Scientist: The target is an IDEAL domain-containing protein from Thermoactinomycetaceae: MAKHKSYTKEKKPNNPPKPRYTNQANLFHRDVIAPLERRYRQCLQAREYESARALLRELETARREHRILIHRNERVKIN

The starting design is a minibinder of 71 residues: MKEAVERMIELAKIDGKKGRMALYDYTNGFDDKTVFSKEDNAIADELSDVIHMGSQKETIAYLEALLERIQ

In silico complex, binder last:
């Protein structure tokens, strides 16, 4: 049973729902890096190696930007 | 994958930004070298969220639970 609660998911997380903070690097990972990684893995699974190579180049560029954001370590509140 | 997760646990135990960057670099390299199954892709996504959003303690606990699952 992977799910813990039902789909009607009451708004009762185990933790206080507000204290979570993230930084701009985390948002960049969610919005840019993770989608590229997913597409890269999908291309590898489909044996689409030219597409995978192009995505890896995009990942390399995005990871360079991501490292800059990690270095800045700027916190933002989630939502 | 087992040995990679064991390595990630060791890196996650390093305090501070140094440990965080080491874990981040390691997971990037592992992802680039590995062809994941569909199930493992979901795990990789979840691990990425834990590394970026969770505390050090939560990350270690997640990785240790993951290690048991993949054995």
């Amino acid at each position: 049973m992977a799910k813990h609660k039902s789909y009607t998911k009451e708004k009762k997380p185990n933790n206080p729902p507000k204290p979570r903070y993230t930084n701009q690097a985390n948002l960049f990972h969610r919005d840019v890096i993770a989608p590229l990684e997913r597409r890269y893995r999908q291309c590898l699974q489909a044996r689409e190696y030219e597409s995978a190579r192009a995505l890896l180049r995009e990942l390399e560029t995005a990871r360079r930007e991501h490292r800059i954001l990690i270095h800045r370590n700027e916190r933002v509140k989630i939502n | 994958m087992k040995e990679a997760v064991e390595r990630m646990i060791e890196l996650a135990k390093i305090d501070g930004k140094k440990g965080r960057m080491a874990l981040y670099d390691y997971t990037n390299g592992f992802d680039d070298k590995t062809v994941f199954s569909k199930e493992d892709n979901a795990i990789a996504d979840e691990l990425s969220d834990v590394i970026h959003m969770g505390s050090q303690k939560e990350t270690i606990a997640y990785l240790e639970a993951l290690l048991e699952r993949i054995q």

What is the site like?

Colleague: It is mostly helical and rich in arginine, including target Arg38, Arg41, Arg63 and Arg67. Among these lie polar residues such as His29, Glu37, Gln45 and His66, and hydrophobic ones such as Leu44 and Ile70. All the structures and binding effects we discuss are computed, not measured.

Scientist: What does Asp25Glu do, in the binder's second helix?

Colleague: The starting design has no reliable placement, so Asp25 has no contacts to describe. The mutant is more likely to bind, by the model, and becomes the parent sequence. Glu25 forms a salt bridge with target Arg67, perhaps because its extra methylene brings the carboxylate within reach.

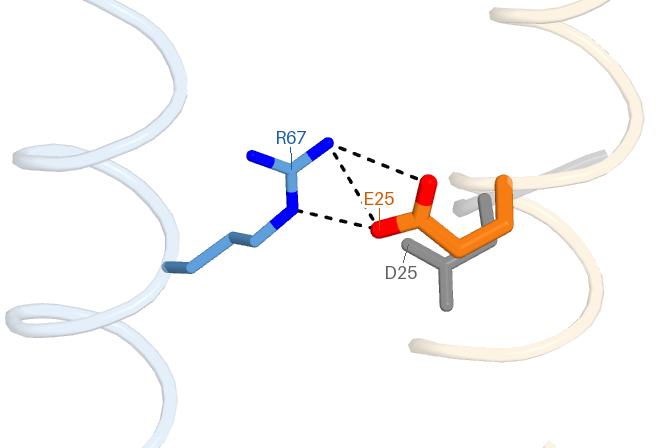
Asp25Glu beside target Arg67, with the old side chain gray, the new one orange and the target residue blue. Here and below, any dashes link polar atoms that lie close in one sampled model; the text goes by what most predictions agree on, which may be fewer bonds.

Scientist: How about Ser37Glu/Ile43Thr?

Colleague: Binder Ser37 sits in a loop and Ile43 in the third helix, neither in steady contact with the target. This design underperforms badly in silico and is dropped. It has no dependable docking position, which the original contacts don't explain.

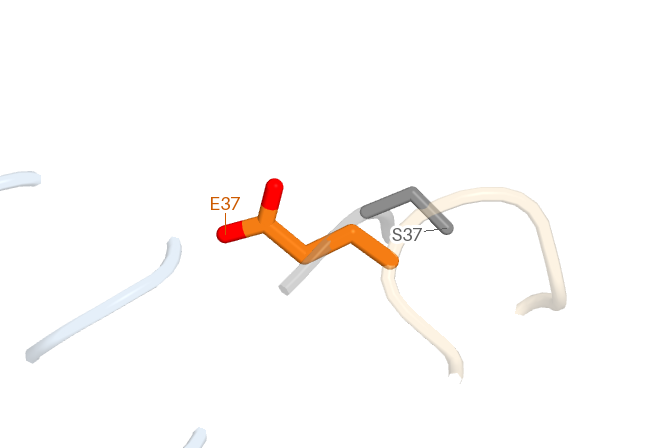
Ser37Glu laid onto the parent's pose, with no target residue close enough to draw.

Scientist: And Asn28Trp/Ser37Glu/His52Phe?

Colleague: Asn28, in the second helix, hydrogen-bonds to and rests against target Arg63. Ser37 is free, and His52, in the third helix, lies against target His29 and His66. The result is expected to be a stronger binder, so all three mutations are kept.

The binder shifts. Trp28 spans target Arg63, His66 and Arg67, Phe52 keeps the histidine's partners, and Glu37 grazes target Gln45. A broad indole plausibly suits the flat faces and long stems of arginines, though its contribution isn't isolated.

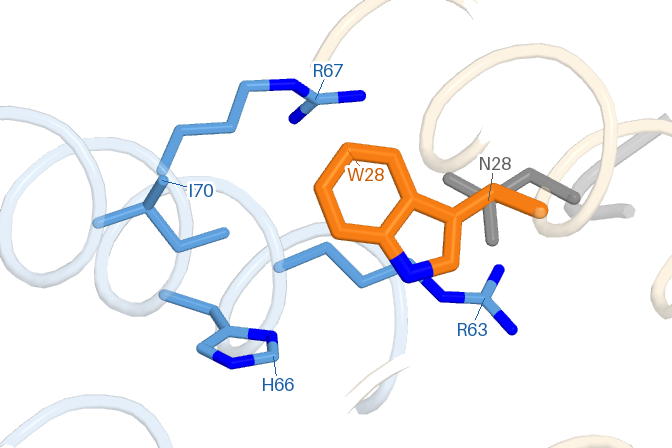
Asn28Trp with target Arg63, His66, Arg67 and Ile70.

Scientist: What happens with Met21Arg/Tyr24Ile/Ile43Thr?

Colleague: In the second helix, Met21 touches target Ile70 and His71, and Tyr24 also meets that isoleucine. Ile43 has no steady partner. By the model, this design is far less likely to bind, and the parent sequence stays. No clear pose emerges. Changing both neighbors of target Ile70 may disrupt a hydrophobic patch, but the three effects can't be separated.

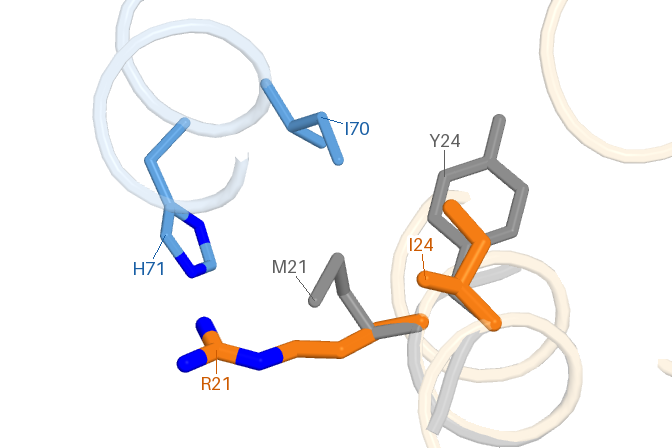
Met21Arg and Tyr24Ile laid onto the parent's pose, near target Ile70 and His71.

Scientist: What about Thr27Tyr/Val35Tyr?

Colleague: Thr27, in the second helix, makes no lasting contact, while loop residue Val35 just brushes target Leu44. The pair outperforms the parent sequence in silico and is carried forward. Tyr35 lies against target Leu44 and Gln45, and Tyr27 lightly touches target Glu37, although binder Asp32 loses contact with target Tyr40 and Leu56. The larger rings probably cover surface that the short side chains miss.

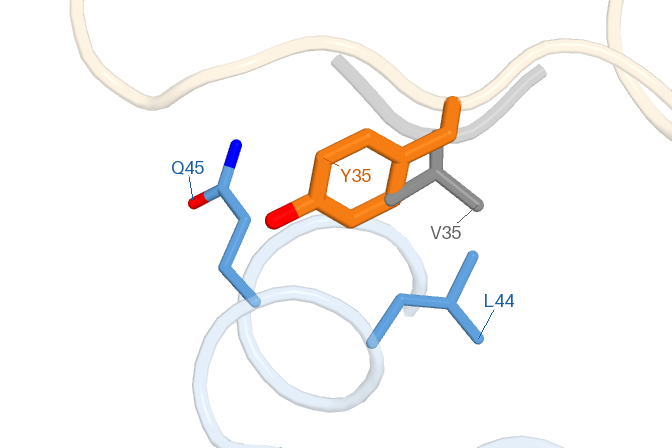
Val35Tyr with target Leu44 and Gln45.

Scientist: How does Met21Arg/Asp31Met/Asn41Asp fare?

Colleague: Met21 now only grazes target Ile70. Asp31, in the second helix, forms a salt bridge with target Arg63 but sits near the like charge of target Glu37. Asn41, in the third helix, hydrogen-bonds to target Gln45. This design is expected to be a much weaker binder and is set aside. It can't be placed reliably, possibly because the salt bridge or the hydrogen bond is disturbed.

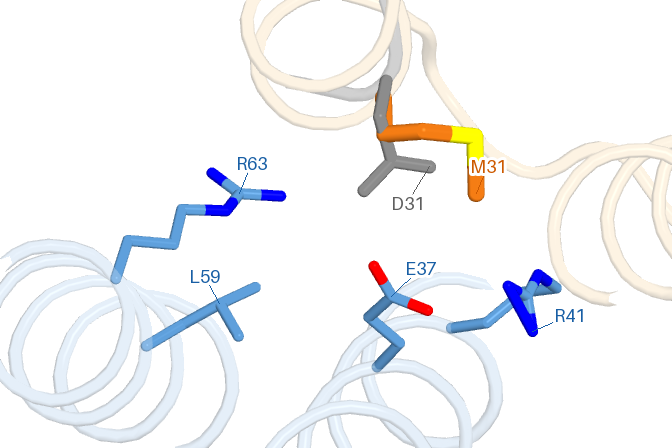
Asp31Met laid onto the parent's pose, with target Glu37, Arg41, Leu59 and Arg63.

Scientist: And Met21Arg/Asn41Asp/Ile43Thr?

Colleague: Again, Met21 brushes target Ile70, Asn41 bonds to target Gln45, and Ile43 has no steady contact. The design underperforms heavily in silico, with no settled pose, and isn't kept. It shares Met21Arg and Asn41Asp with the previous design, so either could be responsible.

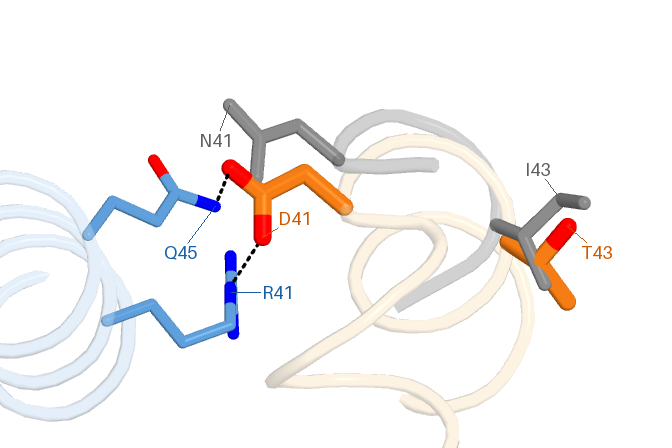
Asn41Asp and Ile43Thr, with target Arg41 and Gln45.

Scientist: What of Met21Arg/Asp31Met/Ile70Val?

Colleague: Met21 and Asp31 start with the contacts just described, and the binder's own Ile70, in its fourth helix, has none. This combination is more likely to bind, by the model, and becomes the parent sequence.

Arg21 rests against target Arg67 despite their like charges, Met31 skims target Tyr40 and Arg41, and Val70 stays out of contact. Binder Arg20 also reaches target Ile70, while Tyr24 and Trp28 gain packing against target His66. Removing an acid near target Glu37 may help. Since Arg21 and Met31 are tolerated here, suspicion for the previous two results falls on Asn41Asp, which removes the amide's hydrogen-bond donor.

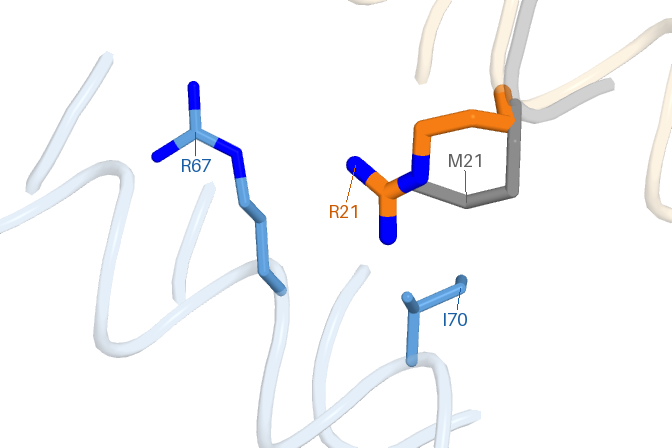
Met21Arg with target Arg67 and Ile70.

Scientist: What does Trp28Gln/Ala44Ile do?

Colleague: Trp28 covers target Arg63, His66 and Arg67, and Ala44, in the third helix, sits against target Arg41. A much weaker binder is expected, so neither mutation stays. Gln28 touches only Arg63, while Ile44 still meets Arg41. Binder Arg20, Arg21 and Tyr24 lose packing too. Losing the indole's broad surface is the likelier cause, though crowding by isoleucine can't be excluded.

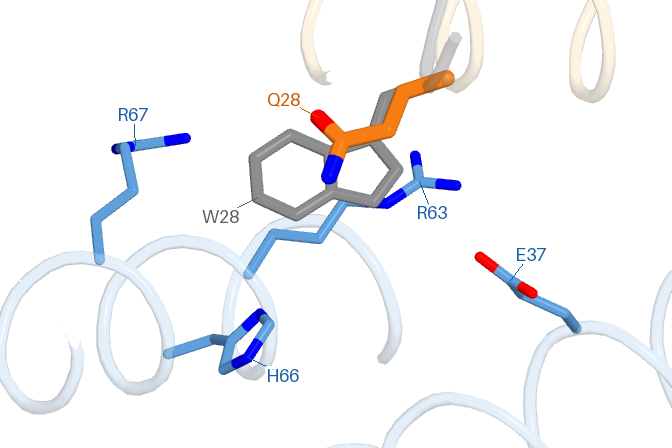
Trp28Gln with target Glu37, Arg63, His66 and Arg67.

Scientist: And Lys38Ser alone?

Colleague: Lys38, in the third helix, lies along target Gln45. With serine, the design is far less likely to bind, by the model, so lysine stays. No trustworthy pose remains. Serine is presumably too short to supply the packing that lysine's long chain provides.

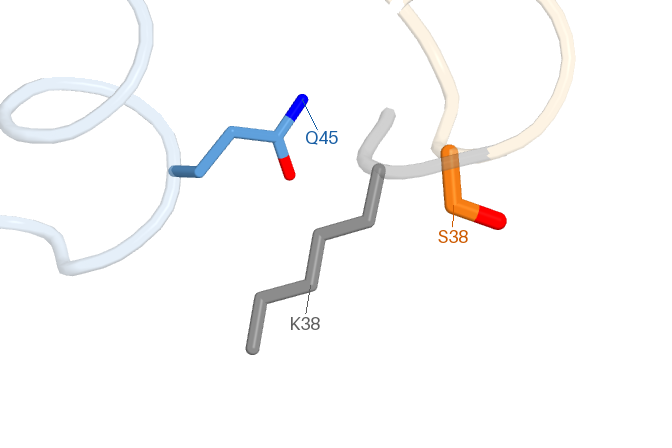
Lys38Ser beside target Gln45.

Scientist: How about Tyr24Ile/Ile43Thr/Gln56Arg?

Colleague: Tyr24 rests on target His66 and Ile70. Neither Ile43 nor Gln56, in the fourth helix, holds a target contact. In silico, this design outperforms the parent sequence and replaces it.

Ile24 only brushes the tyrosine's partners, and Thr43 and Arg56 make no steady contact. The backbone of binder Glu37 gains a hydrogen bond to target Gln45, but some packing is lost elsewhere, so the contacts don't readily explain the gain. Tyr24Ile and Ile43Thr both appear in rejected designs, suggesting that their effects depend on the surrounding sequence.

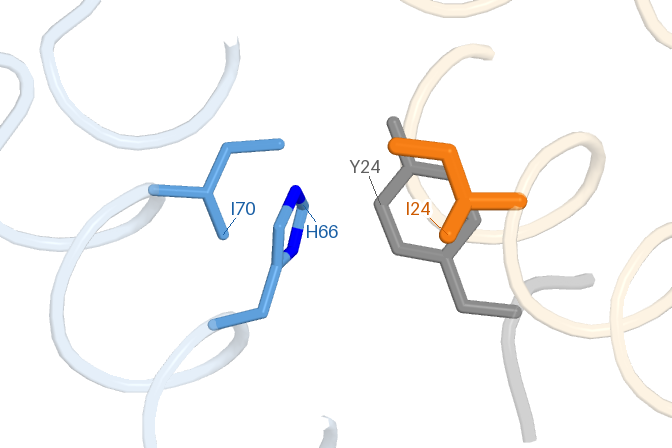
Tyr24Ile with target His66 and Ile70.

Scientist: What does reversing a charge in the binder's loop do, with Glu37Arg?

Colleague: Binder Glu37 hydrogen-bonds to target Gln45 through its backbone. The mutant performs about the same in silico, and the parent sequence is retained. Arg37 makes the same bond, which probably explains why the side chain matters little here.

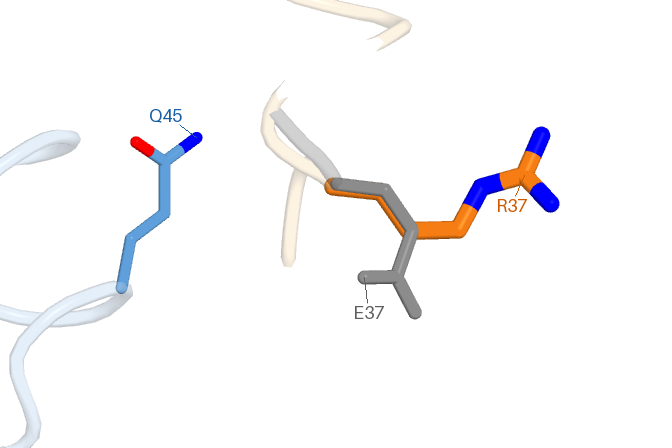
Glu37Arg beside target Gln45.

Scientist: And Tyr35Asp/Asp49Ala/Phe52Asp?

Colleague: Tyr35 lies against target Leu44 and Gln45, while Asp49, in the third helix, has no steady partner. Phe52 meets target His29 and His66 and has a backbone hydrogen bond with target Asn26. This design is expected to be a far weaker binder and is discarded.

It docks differently, with Ala49 against target Leu56 and neither new aspartate holding a contact. Small acids apparently can't replace the aromatic surfaces, even on an arginine-rich target.

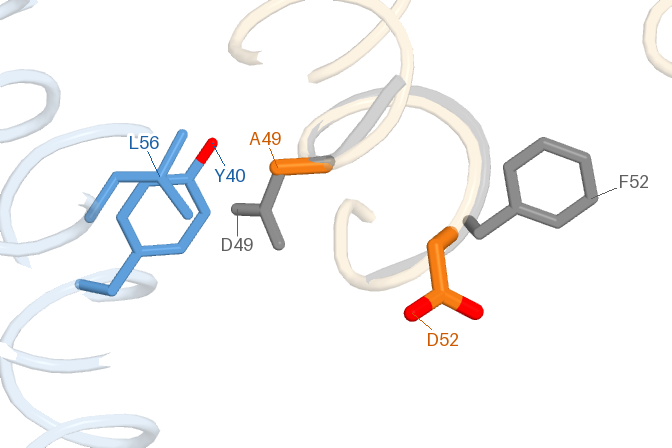
Phe52Asp and Asp49Ala, with the old binder laid onto the new pose, near target Tyr40 and Leu56.

Scientist: What happens with Phe36His/Ala44Gln?

Colleague: Loop residue Phe36 and Ala44 both press against target Arg41, and Phe36 has a backbone hydrogen bond with target Gln45. The pair underperforms by a wide margin in silico and isn't adopted.

His36 touches target Leu44 instead, and Gln44 adds a hydrogen bond to Arg41. Other contacts appear too, but binder Tyr27 loses target Glu37, and Asp32 loses a backbone bond to target Tyr40. The added polar contacts seemingly don't repay the disturbed fit.

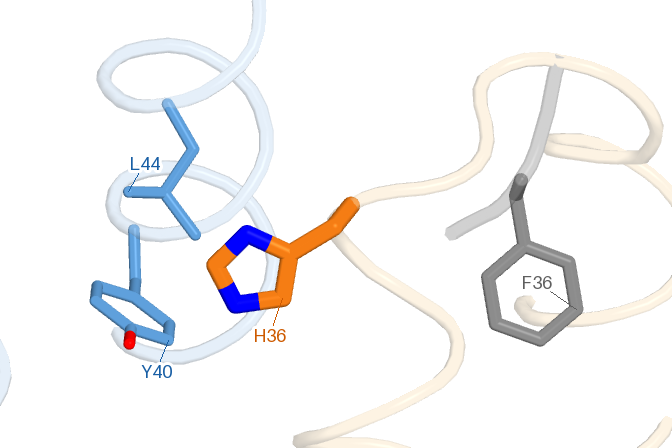
Phe36His, with the old binder laid onto the new pose, near target Tyr40 and Leu44.

Scientist: How does Lys17Leu/Glu25Thr/Phe52Trp fare?

Colleague: Lys17, in the second helix, has no steady contact. Glu25 pairs with target Arg67, and Phe52 sits against target His29 and His66. By the model, the design is much less likely to bind, so the parent sequence stands. It finds no reliable position. Threonine can't form the salt bridge, and tryptophan may be too bulky beside the histidines, but neither cause is isolated.

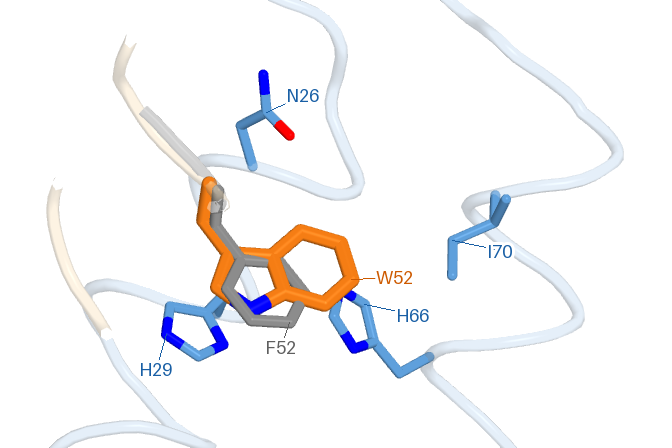
Phe52Trp with target Asn26, His29, His66 and Ile70.

Scientist: What about Tyr35Lys/Asp45Glu/Glu58Arg?

Colleague: Tyr35 covers target Leu44 and Gln45. Asp45, in the third helix, touches target Arg38 and forms a salt bridge with target Arg41, while Glu58, in the fourth, has no partner. This design is expected to be a much weaker binder and is dropped.

Glu45 bridges both arginines and Arg58 stays free. However, Lys35 trades the ring's packing for a hydrogen bond to target Tyr49, and binder Lys38 and Asn41 lose packing as well. Those losses may outweigh the extra salt bridge.

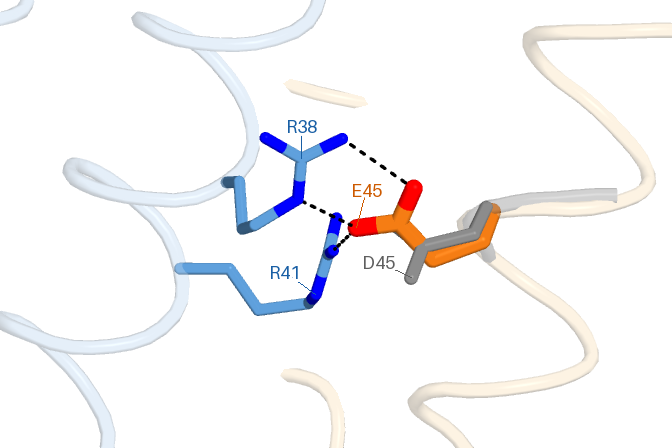
Asp45Glu with target Arg38 and Arg41.

Scientist: And Ala44Asp/Val50Asp/Phe52Asn?

Colleague: All lie in the third helix. Ala44 touches target Arg41, Val50 has no steady target contact, and Phe52 engages target Asn26, His29 and His66. In silico the design underperforms severely and is rejected. It has no convincing pose. Losing the ring probably costs packing, and the aspartates may also destabilize the helix.

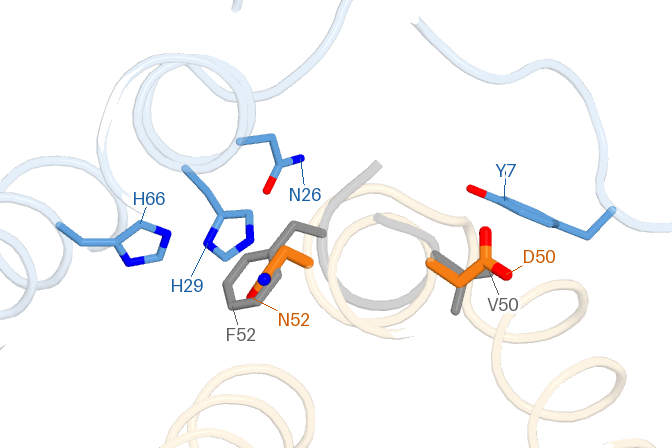
Phe52Asn and Val50Asp laid onto the parent's pose, with target Tyr7, Asn26, His29 and His66.

Scientist: Which design is best overall?

Colleague: It is the parent sequence carrying Met21Arg/Tyr24Ile/Asp25Glu/Thr27Tyr/Asn28Trp/Asp31Met/Val35Tyr/Ser37Glu/Ile43Thr/His52Phe/Gln56Arg/Ile70Val. By the model, it is far more likely to bind than the starting design, and its interface is predicted with confidence. Its sequence is: MKEAVERMIELAKIDGKKGRRALIEYYWGFMDKTYFEKEDNATADELSDVIFMGSRKETIAYLEALLERVQ

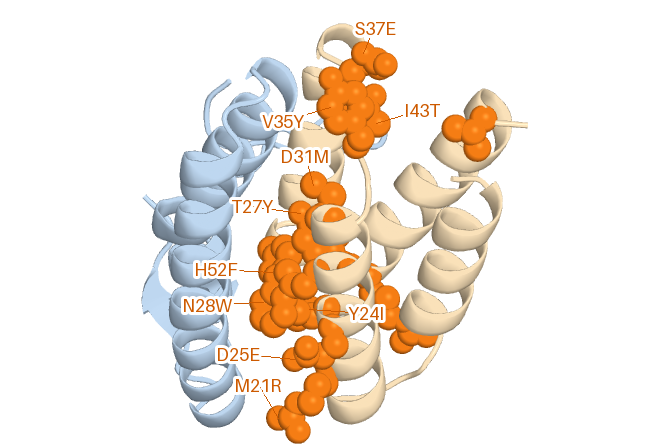
The final complex, with the target pale blue, the binder pale orange and side chains that differ from the start as orange spheres.

Scientist: So what does this target want from a binder?

Colleague: The predictions favor aromatic packing supported by well-placed acids. On the binder's second helix, that means Glu25 reaching target Arg67, Trp28 spanning target Arg63, His66 and Arg67, Tyr27 bonding to target Glu37, and Asp32 pairing with target Arg63. In the loop, they favor Tyr35 against target Leu44 and Gln45, and Phe36 against target Arg41. Position 37 bonds through its backbone and accepts either charge.

On the third helix, they favor a long Lys38 and an amide at position 41 for target Gln45, a small Ala44 and an acidic Asp45 for target Arg41, and Phe52 against target His29 and His66. They disfavor shortening Lys38, making binder position 41 acidic, or trading the rings at 28, 35, 36 and 52 for more polar side chains, even when new hydrogen bonds or salt bridges appear. Most of these preferences are inferred from combined mutations, so the predicted support is most direct for Glu25 and Lys38.